# Substitutions in a minibinder against a bacterial DUF3592 protein

The target is a bacterial DUF3592 domain-containing protein. Its binding site is largely helical, with exposed hydrophobic side chains among charged and polar ones.

Target sequence: MRLKNYIIIAVLIYGGVAGVRLGTPYIRNKIFSHEMGIQAHLMNYGTVIRARNRLLDSARGYKVPVNGDNLVVVKDEERGLIRVEAKYSMTVTVPFGLYSYTWYFHPVVLEKIPPKPQRSF

The starting binder has 63 residues, with two helices joined by a loop: QREYEEERAERIREMRPALYRVLRERLIFFLFFPGFGPGPAFPLRQIRNDIADFRDDVEAALQ

Predicted starting complex, target first:
Amino acid sequence: MRLKNYIIIAVLIYGGVAGVRLGTPYIRNKIFSHEMGIQAHLMNYGTVIRARNRLLDSARGYKVPVNGDNLVVVKDEERGLIRVEAKYSMTVTVPFGLYSYTWYFHPVVLEKIPPKPQRSF
Amino acid sequence: QREYEEERAERIREMRPALYRVLRERLIFFLFFPGFGPGPAFPLRQIRNDIADFRDDVEAALQ
């Protein structure tokens, strides 16, 4: 029956679109978590303020809801650790509003600060 | 001076592996996730910023 075939195709297209929408926040979190790792590594040579600003810029570019209130960037030289941490959520809705899902993310990056070499003379 | 250039070269040699790692990781992520950003201009701007930040960090280490 030809109408049945059109309905099957429409369901497959809708399922594909819904699946992509529901999965997009997971990928965006992976990208932002990767950026957190990059900035943590670069913080060994740069400043905390610059790393924080780069992360906020990246969050805007990748549409991740991170701002100054939910982003922690700390360089703890006493413990020899760099800590980059964010806590946020993303809500996605399938087409026509039939279903909504909320992702909760808490990415944390820890980077060791290598001890500075001693140059005695 | 010659001392400045030698120290600058040593700082670049010490810090350059970190820059190369970052650039490699940005390239890999762009190849695998090209549709999730605002376009290809954004990763290029990030790379430009990385290079500029590297130059600034080398100069700061010399002061």
């Amino acid at each position: 029956m030809r109408l049945k075939n059109y309905i099957i195709i429409a369901v497959l297209i809708y399922g594909g679109v819904a699946g992509v929408r529901l999965g997009t926040p997971y990928i965006r979190n992976k990208i932002f978590s990767h950026e957190m790792g990059i900035q943590a590594h670069l913080m060994n040579y740069g400043t905390v303020i610059r790393a924080r600003n780069r992360l906020l810029d990246s969050a805007r570019g990748y549409k991740v809801p991170v701002n100054g209130d939910n982003l922690v960037v700390v360089k703890d030289e006493e413990r020899g650790l760099i800590r980059v941490e964010a806590k946020y959520s993303m809500t996605v809705t399938v087409p026509f509003g039939l279903y909504s899902y909320t992702w909760y993310f808490h990415p944390v990056v820890l980077e060791k600060i290598p001890p500075k070499p001693q140059r005695s003379f | 001076q010659r001392e400045y250039e030698e120290e600058r070269a040593e700082r670049i040699r010490e810090m350059r592996p970190a820059l190369y790692r970052v650039l490699r990781e940005r390239l890999i992520f762009f190849l695998f996730f090209p549709g999730f950003g605002p376009g290809p201009a954004f990763p290029l701007r990030q790379i430009r910023n990385d290079i500029a930040d590297f130059r600034d960090d080398v100069e700061a280490a010399l002061q």

All structures and changes in binding here come from computation, not measurement. Each candidate is built from the incumbent, the best design so far, and its substitutions are kept only if it does better.

## F36V and P38H

What happens when the binder's loop trades Phe36, lying on target Thr24, Ile27 and Ile31, for valine, and Pro38, on target Gly61, for histidine?

Computed binding goes down. His38 still meets Gly61, but Val36 reaches only Ile31, suggesting that valine is too small for this patch.

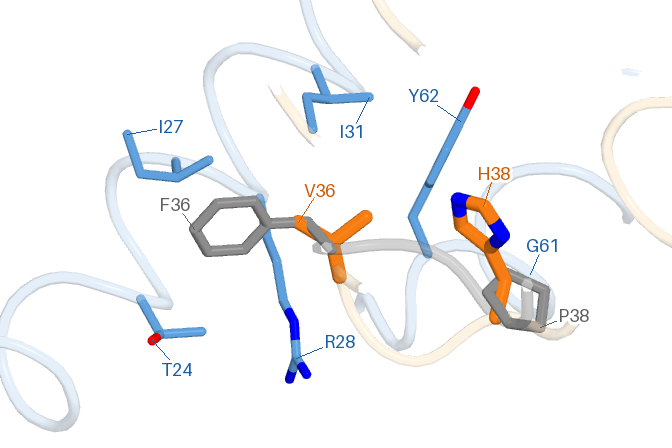
F36V and P38H near target Ile27, Ile31 and Gly61, with old side chains gray, new ones orange and target residues blue. Here and below, any dashes link polar atoms that lie close in one sampled model; some don't hold up in repeat predictions, and the text doesn't count them.

## E10K and F42H

Binder Glu10, in helix 1, forms a salt bridge with target Arg119, while Phe42, in helix 2, rests on target Ser58, Gly61 and Tyr62. How do lysine and histidine compare?

The modelled interaction gets much weaker. Lys10 has no lasting partner and His42 keeps only Tyr62, so lost charge pairing and thinner packing may both contribute.

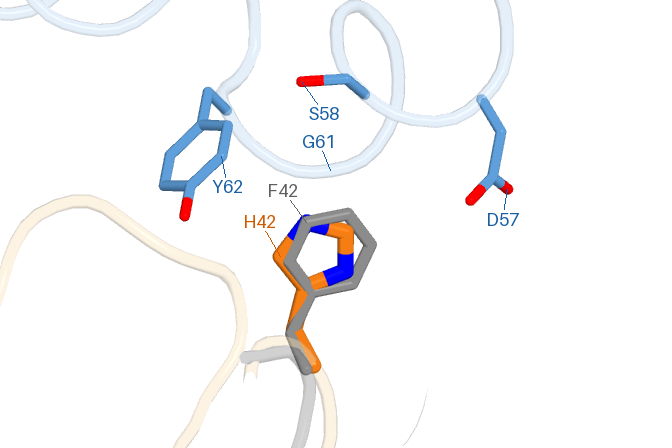
F42H beside target Ser58, Gly61 and Tyr62.

## E25N and R26D

In binder helix 1, Glu25 grazes target His34 and Ile38, and Arg26 pairs with target Glu35 while leaning on Ile38. What if they become asparagine and aspartate?

Predicted binding is sharply reduced, and the binder cannot be placed reliably. Aspartate plausibly repels Glu35, though E25N may share responsibility.

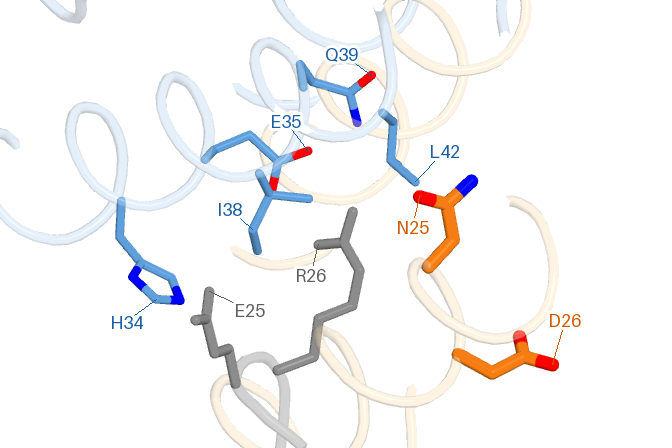
E25N and R26D overlaid on the incumbent's pose, near target His34, Glu35 and Ile38.

## R21V, F29Y and F42I

What do valine, tyrosine and isoleucine bring where binder Arg21 brushes target His41, Phe29 covers target Ile31 and His34, and Phe42 meets target Ser58, Gly61 and Tyr62?

The modelled interface deteriorates greatly. Val21 makes no steady contact, Tyr29 keeps both partners, and Ile42 loses Ser58; binder Pro38 also leaves Gly61. Branched isoleucine may fit there less well than a flat ring, but its effect is not isolated.

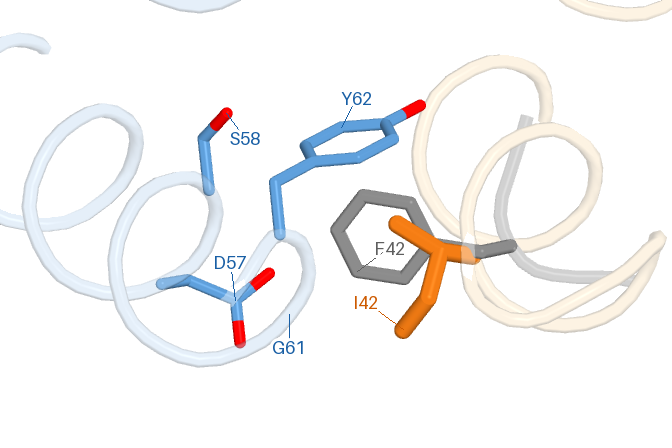
F42I with target Ser58, Gly61 and Tyr62.

## E10K and F36V

How does lysine at binder Glu10, the partner of target Arg119, combine with valine at Phe36, which spans target Thr24, Ile27 and Ile31?

Computed binding drops steeply. The salt bridge disappears, Val36 misses Thr24, and binder Phe33 comes off Ile31. Two separate parts of the interface seem to suffer.

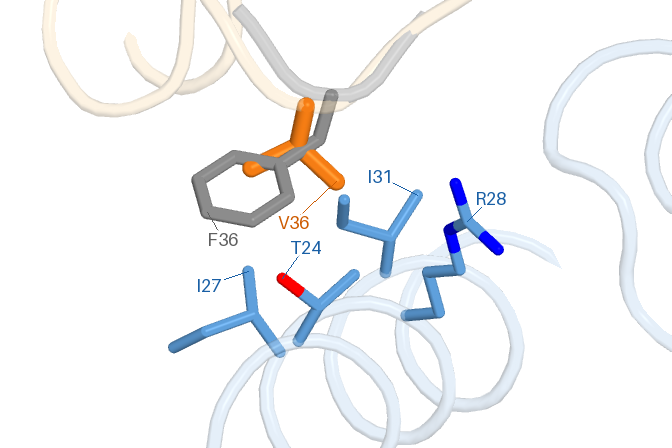
F36V facing target Thr24, Ile27 and Ile31.

## P38S and F42Y

Binder Pro38 and Phe42 share target Gly61, and the ring also touches target Ser58 and Tyr62. What follows from serine and tyrosine here?

The pair is predicted to impair binding. Ser38 hydrogen-bonds to the Gly61 backbone, while Tyr42 loses Ser58. The new bonds may not repay the cost of a looser loop or of taking hydroxyls out of water.

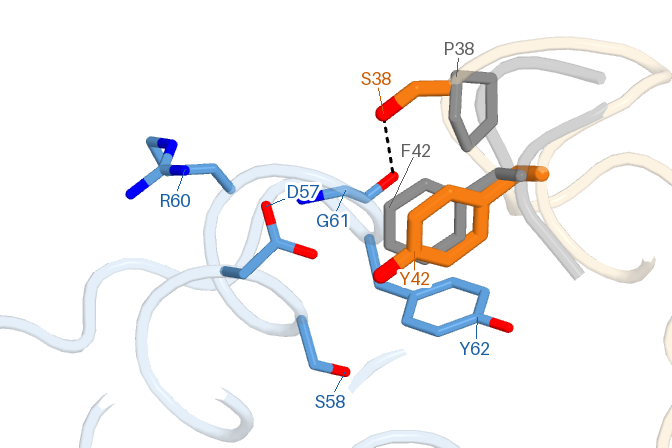
P38S and F42Y around target Ser58, Gly61 and Tyr62.

## F29L and Q46M

What if binder Phe29, on target Ile31 and His34, becomes leucine, and Gln46 in helix 2, skimming target Glu35, Ser58 and Tyr62, becomes methionine?

Predicted binding is essentially unchanged, so the incumbent stays. Leu29 holds the same partners and Met46 settles on Tyr62. Position 29 apparently does not require a ring.

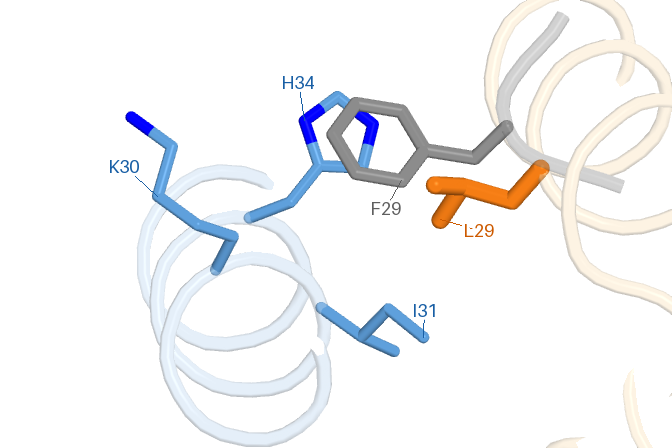
F29L next to target Ile31 and His34.

## E10Q, F33W and F36I

Binder Glu10 pairs with target Arg119, and loop residues Phe33 and Phe36 cover target Ile27 and Ile31, with Phe36 also reaching Thr24. How do glutamine, tryptophan and isoleucine fare?

The modelled interaction becomes far weaker, with no dependable bound arrangement. Reshaping both loop rings while removing a charge could spoil the fit, but no contacts are available to confirm this.

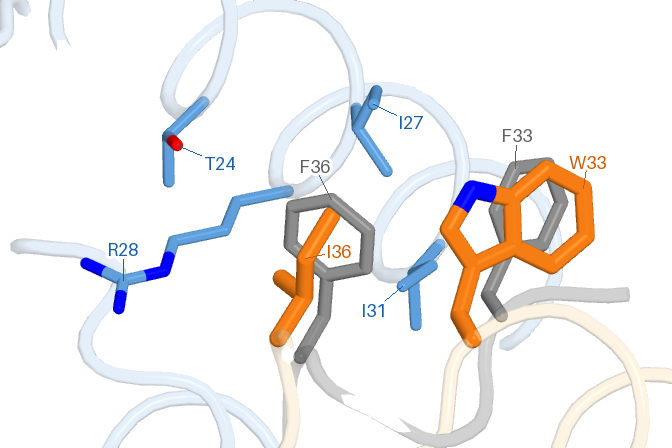
F33W and F36I with target Thr24, Ile27 and Ile31.

## E10K and F29E

What comes of lysine at binder Glu10, opposite target Arg119, plus glutamate at Phe29, against target Ile31 and His34?

Computed binding falls a long way, and the binder's placement is uncertain. Burying a carboxylate against Ile31 is probably costly, as may be the charge reversal near Arg119.

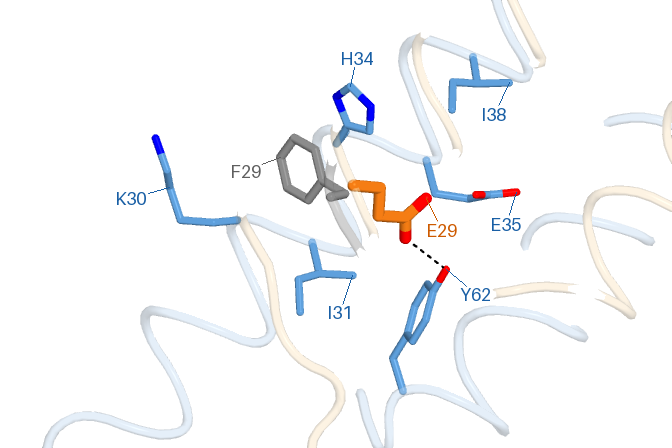
F29E near target Ile31, His34 and Glu35.

## V22A and Q46L

Binder Val22, in helix 1, sits on target Ile38 and Leu42, while Gln46 lightly touches target Glu35, Ser58 and Tyr62. What do alanine and leucine change?

The modelled interface deteriorates. Leu46 contacts Tyr62, but Ala22 falls short of Ile38. Since another nonpolar residue at 46 was tolerated, shrinking Val22 is the likelier cause.

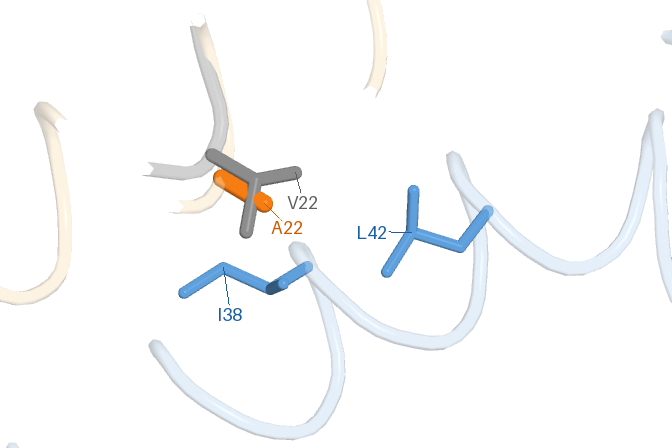
V22A beside target Ile38 and Leu42.

## R26Y and N49D

How does the binder respond to tyrosine at Arg26, which engages target Glu35 and Ile38, and aspartate at Asn49, in helix 2 against target Arg54?

Predicted binding is greatly reduced, and no trustworthy pose emerges. Aspartate should suit a nearby arginine, so suspicion falls on Tyr26, which cannot form the Glu35 salt bridge.

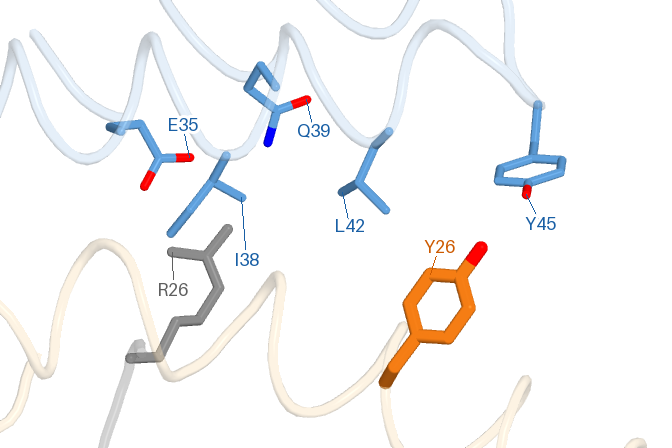
R26Y overlaid on the incumbent's pose, near target Glu35 and Ile38.

## R21T and F36L

What if threonine replaces binder Arg21, just within reach of target His41, and leucine replaces Phe36, on target Thr24, Ile27 and Ile31?

The modelled interaction gets weaker. Thr21 has no stable contact, and Leu36 leaves all three partners for target Arg28. Hydrophobicity alone seems insufficient at position 36.

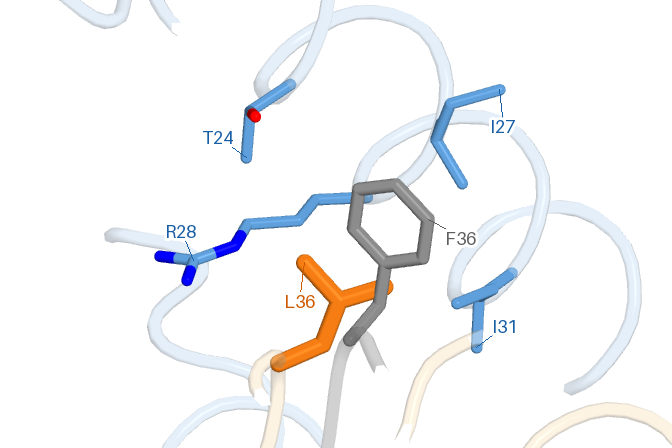
F36L among target Thr24, Ile27, Arg28 and Ile31.

## F29M and F36Y

What if methionine replaces binder Phe29, on target Ile31 and His34, and tyrosine replaces Phe36, on target Thr24, Ile27 and Ile31?

Computed binding goes up, and this candidate becomes the incumbent. Both residues keep their partners, and binder Phe42 gains target Asp57. Tyrosine preserves the broad ring and flexible methionine may fit more snugly, but neither can be credited alone.

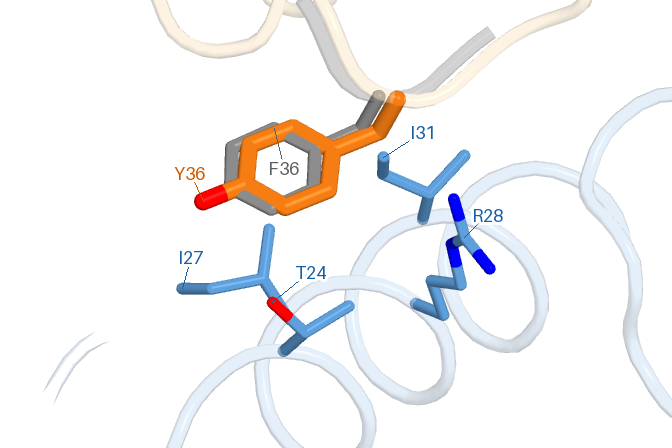
F36Y facing target Thr24, Ile27 and Ile31.

## Q1S and G37T

Binder Gln1 has no regular target partner, and loop residue Gly37 only grazes target Gly61 and Tyr62. What do serine and threonine do?

Computed binding stays about level, and neither substitution is kept. Ser1 remains free, while Thr37 rests against Tyr62, a contact that apparently brings little net benefit.

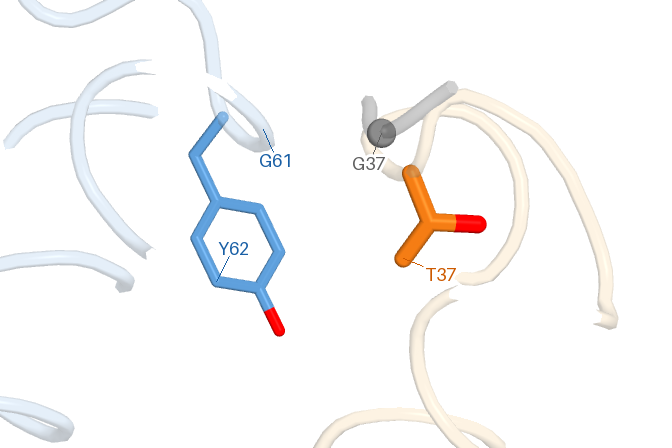
G37T near target Gly61 and Tyr62.

## A18S, I28R and D56E

In binder helix 1, Ala18 touches target Tyr45 and Ile28 lacks a steady partner; in helix 2, Asp56 scarcely reaches target Arg50. How do serine, arginine and glutamate compare?

The modelled interface improves, and all three are carried forward. Ser18 hydrogen-bonds to target His41, and Glu56 forms a salt bridge with Arg50, probably thanks to its longer reach. Binder Arg28 brushes target His34, which gains a hydrogen bond from binder Glu25. These polar contacts may jointly explain the gain.

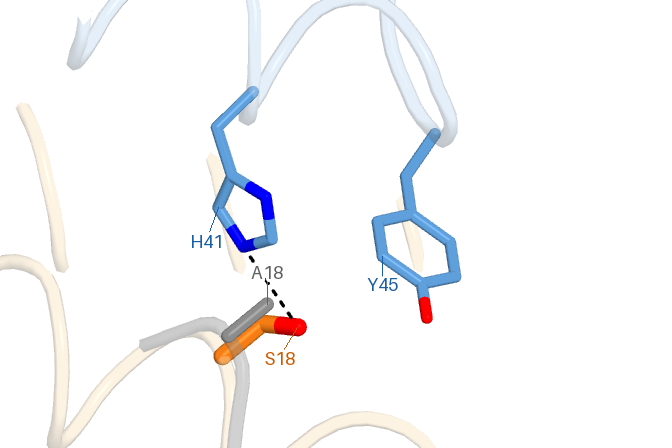
A18S with target His41 and Tyr45.

## F32K and A41G

Neither binder Phe32, in helix 1, nor Ala41, in helix 2, consistently touches the target. What happens with lysine and glycine?

Together they are predicted to improve binding, and both are kept. Gly41 stays out of contact, and binder Phe33 adds packing against target Lys30. Lys32 lies near that same lysine, normally a repulsive arrangement, so the contacts do not readily explain the result.

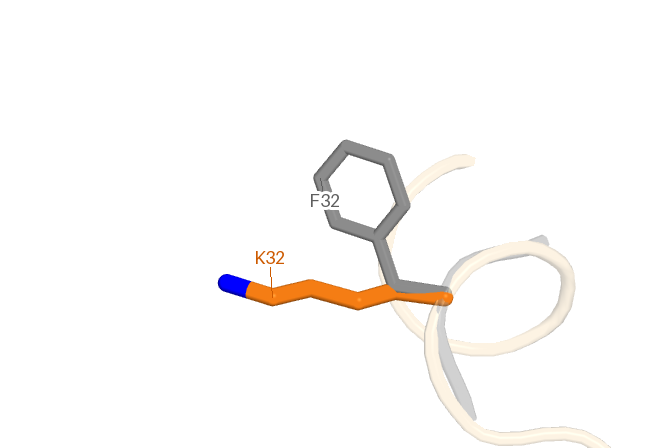
F32K, with no target residue close enough to be drawn.

## F29M, F36Y, A18S, I28R, D56E, F32K and A41G together

The best design carries these seven substitutions, with a confidently modelled interface and predicted binding far above the start: QREYEEERAERIREMRPSLYRVLRERLRMFLKFPGYGPGPGFPLRQIRNDIADFREDVEAALQ

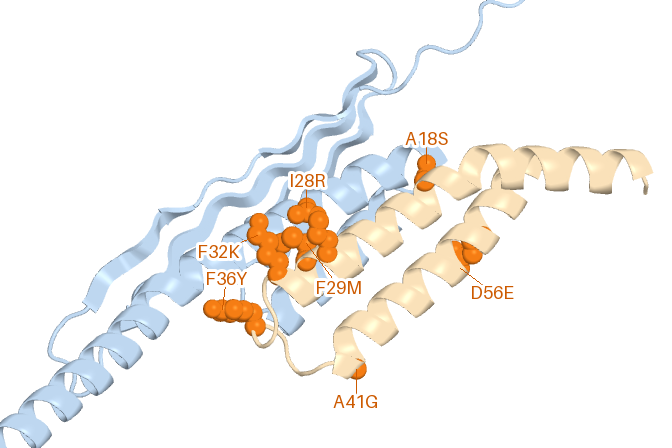
The final complex, with the target pale blue, the binder pale orange and substituted side chains as orange spheres.

What does this target want from a binder?

The predictions favor hydrophobic cover for target Ile27 and Ile31: phenylalanine at binder position 33, an aromatic ring at 36, and a nonpolar residue such as methionine at 29. They also favor binder Val22 on target Ile38 and Leu42, and binder Pro38 and Phe42 around target Gly61 and Tyr62.

Around this packing, the preferred design pairs binder Arg26 with target Glu35, and sets binder Asp53, Glu56 and Asp57 against the target's Arg50 and Arg54 patch. Binder Ser18 and Glu25 hydrogen-bond to target His41 and His34, respectively.

Although substitutions were only tried in combination, the predictions argue against aliphatic residues at 36, an acid at 29, a smaller residue at 22, and replacing Arg26, Pro38 or Phe42. Every candidate that changed binder Glu10 also fared poorly, though its salt bridge is not among the final contacts.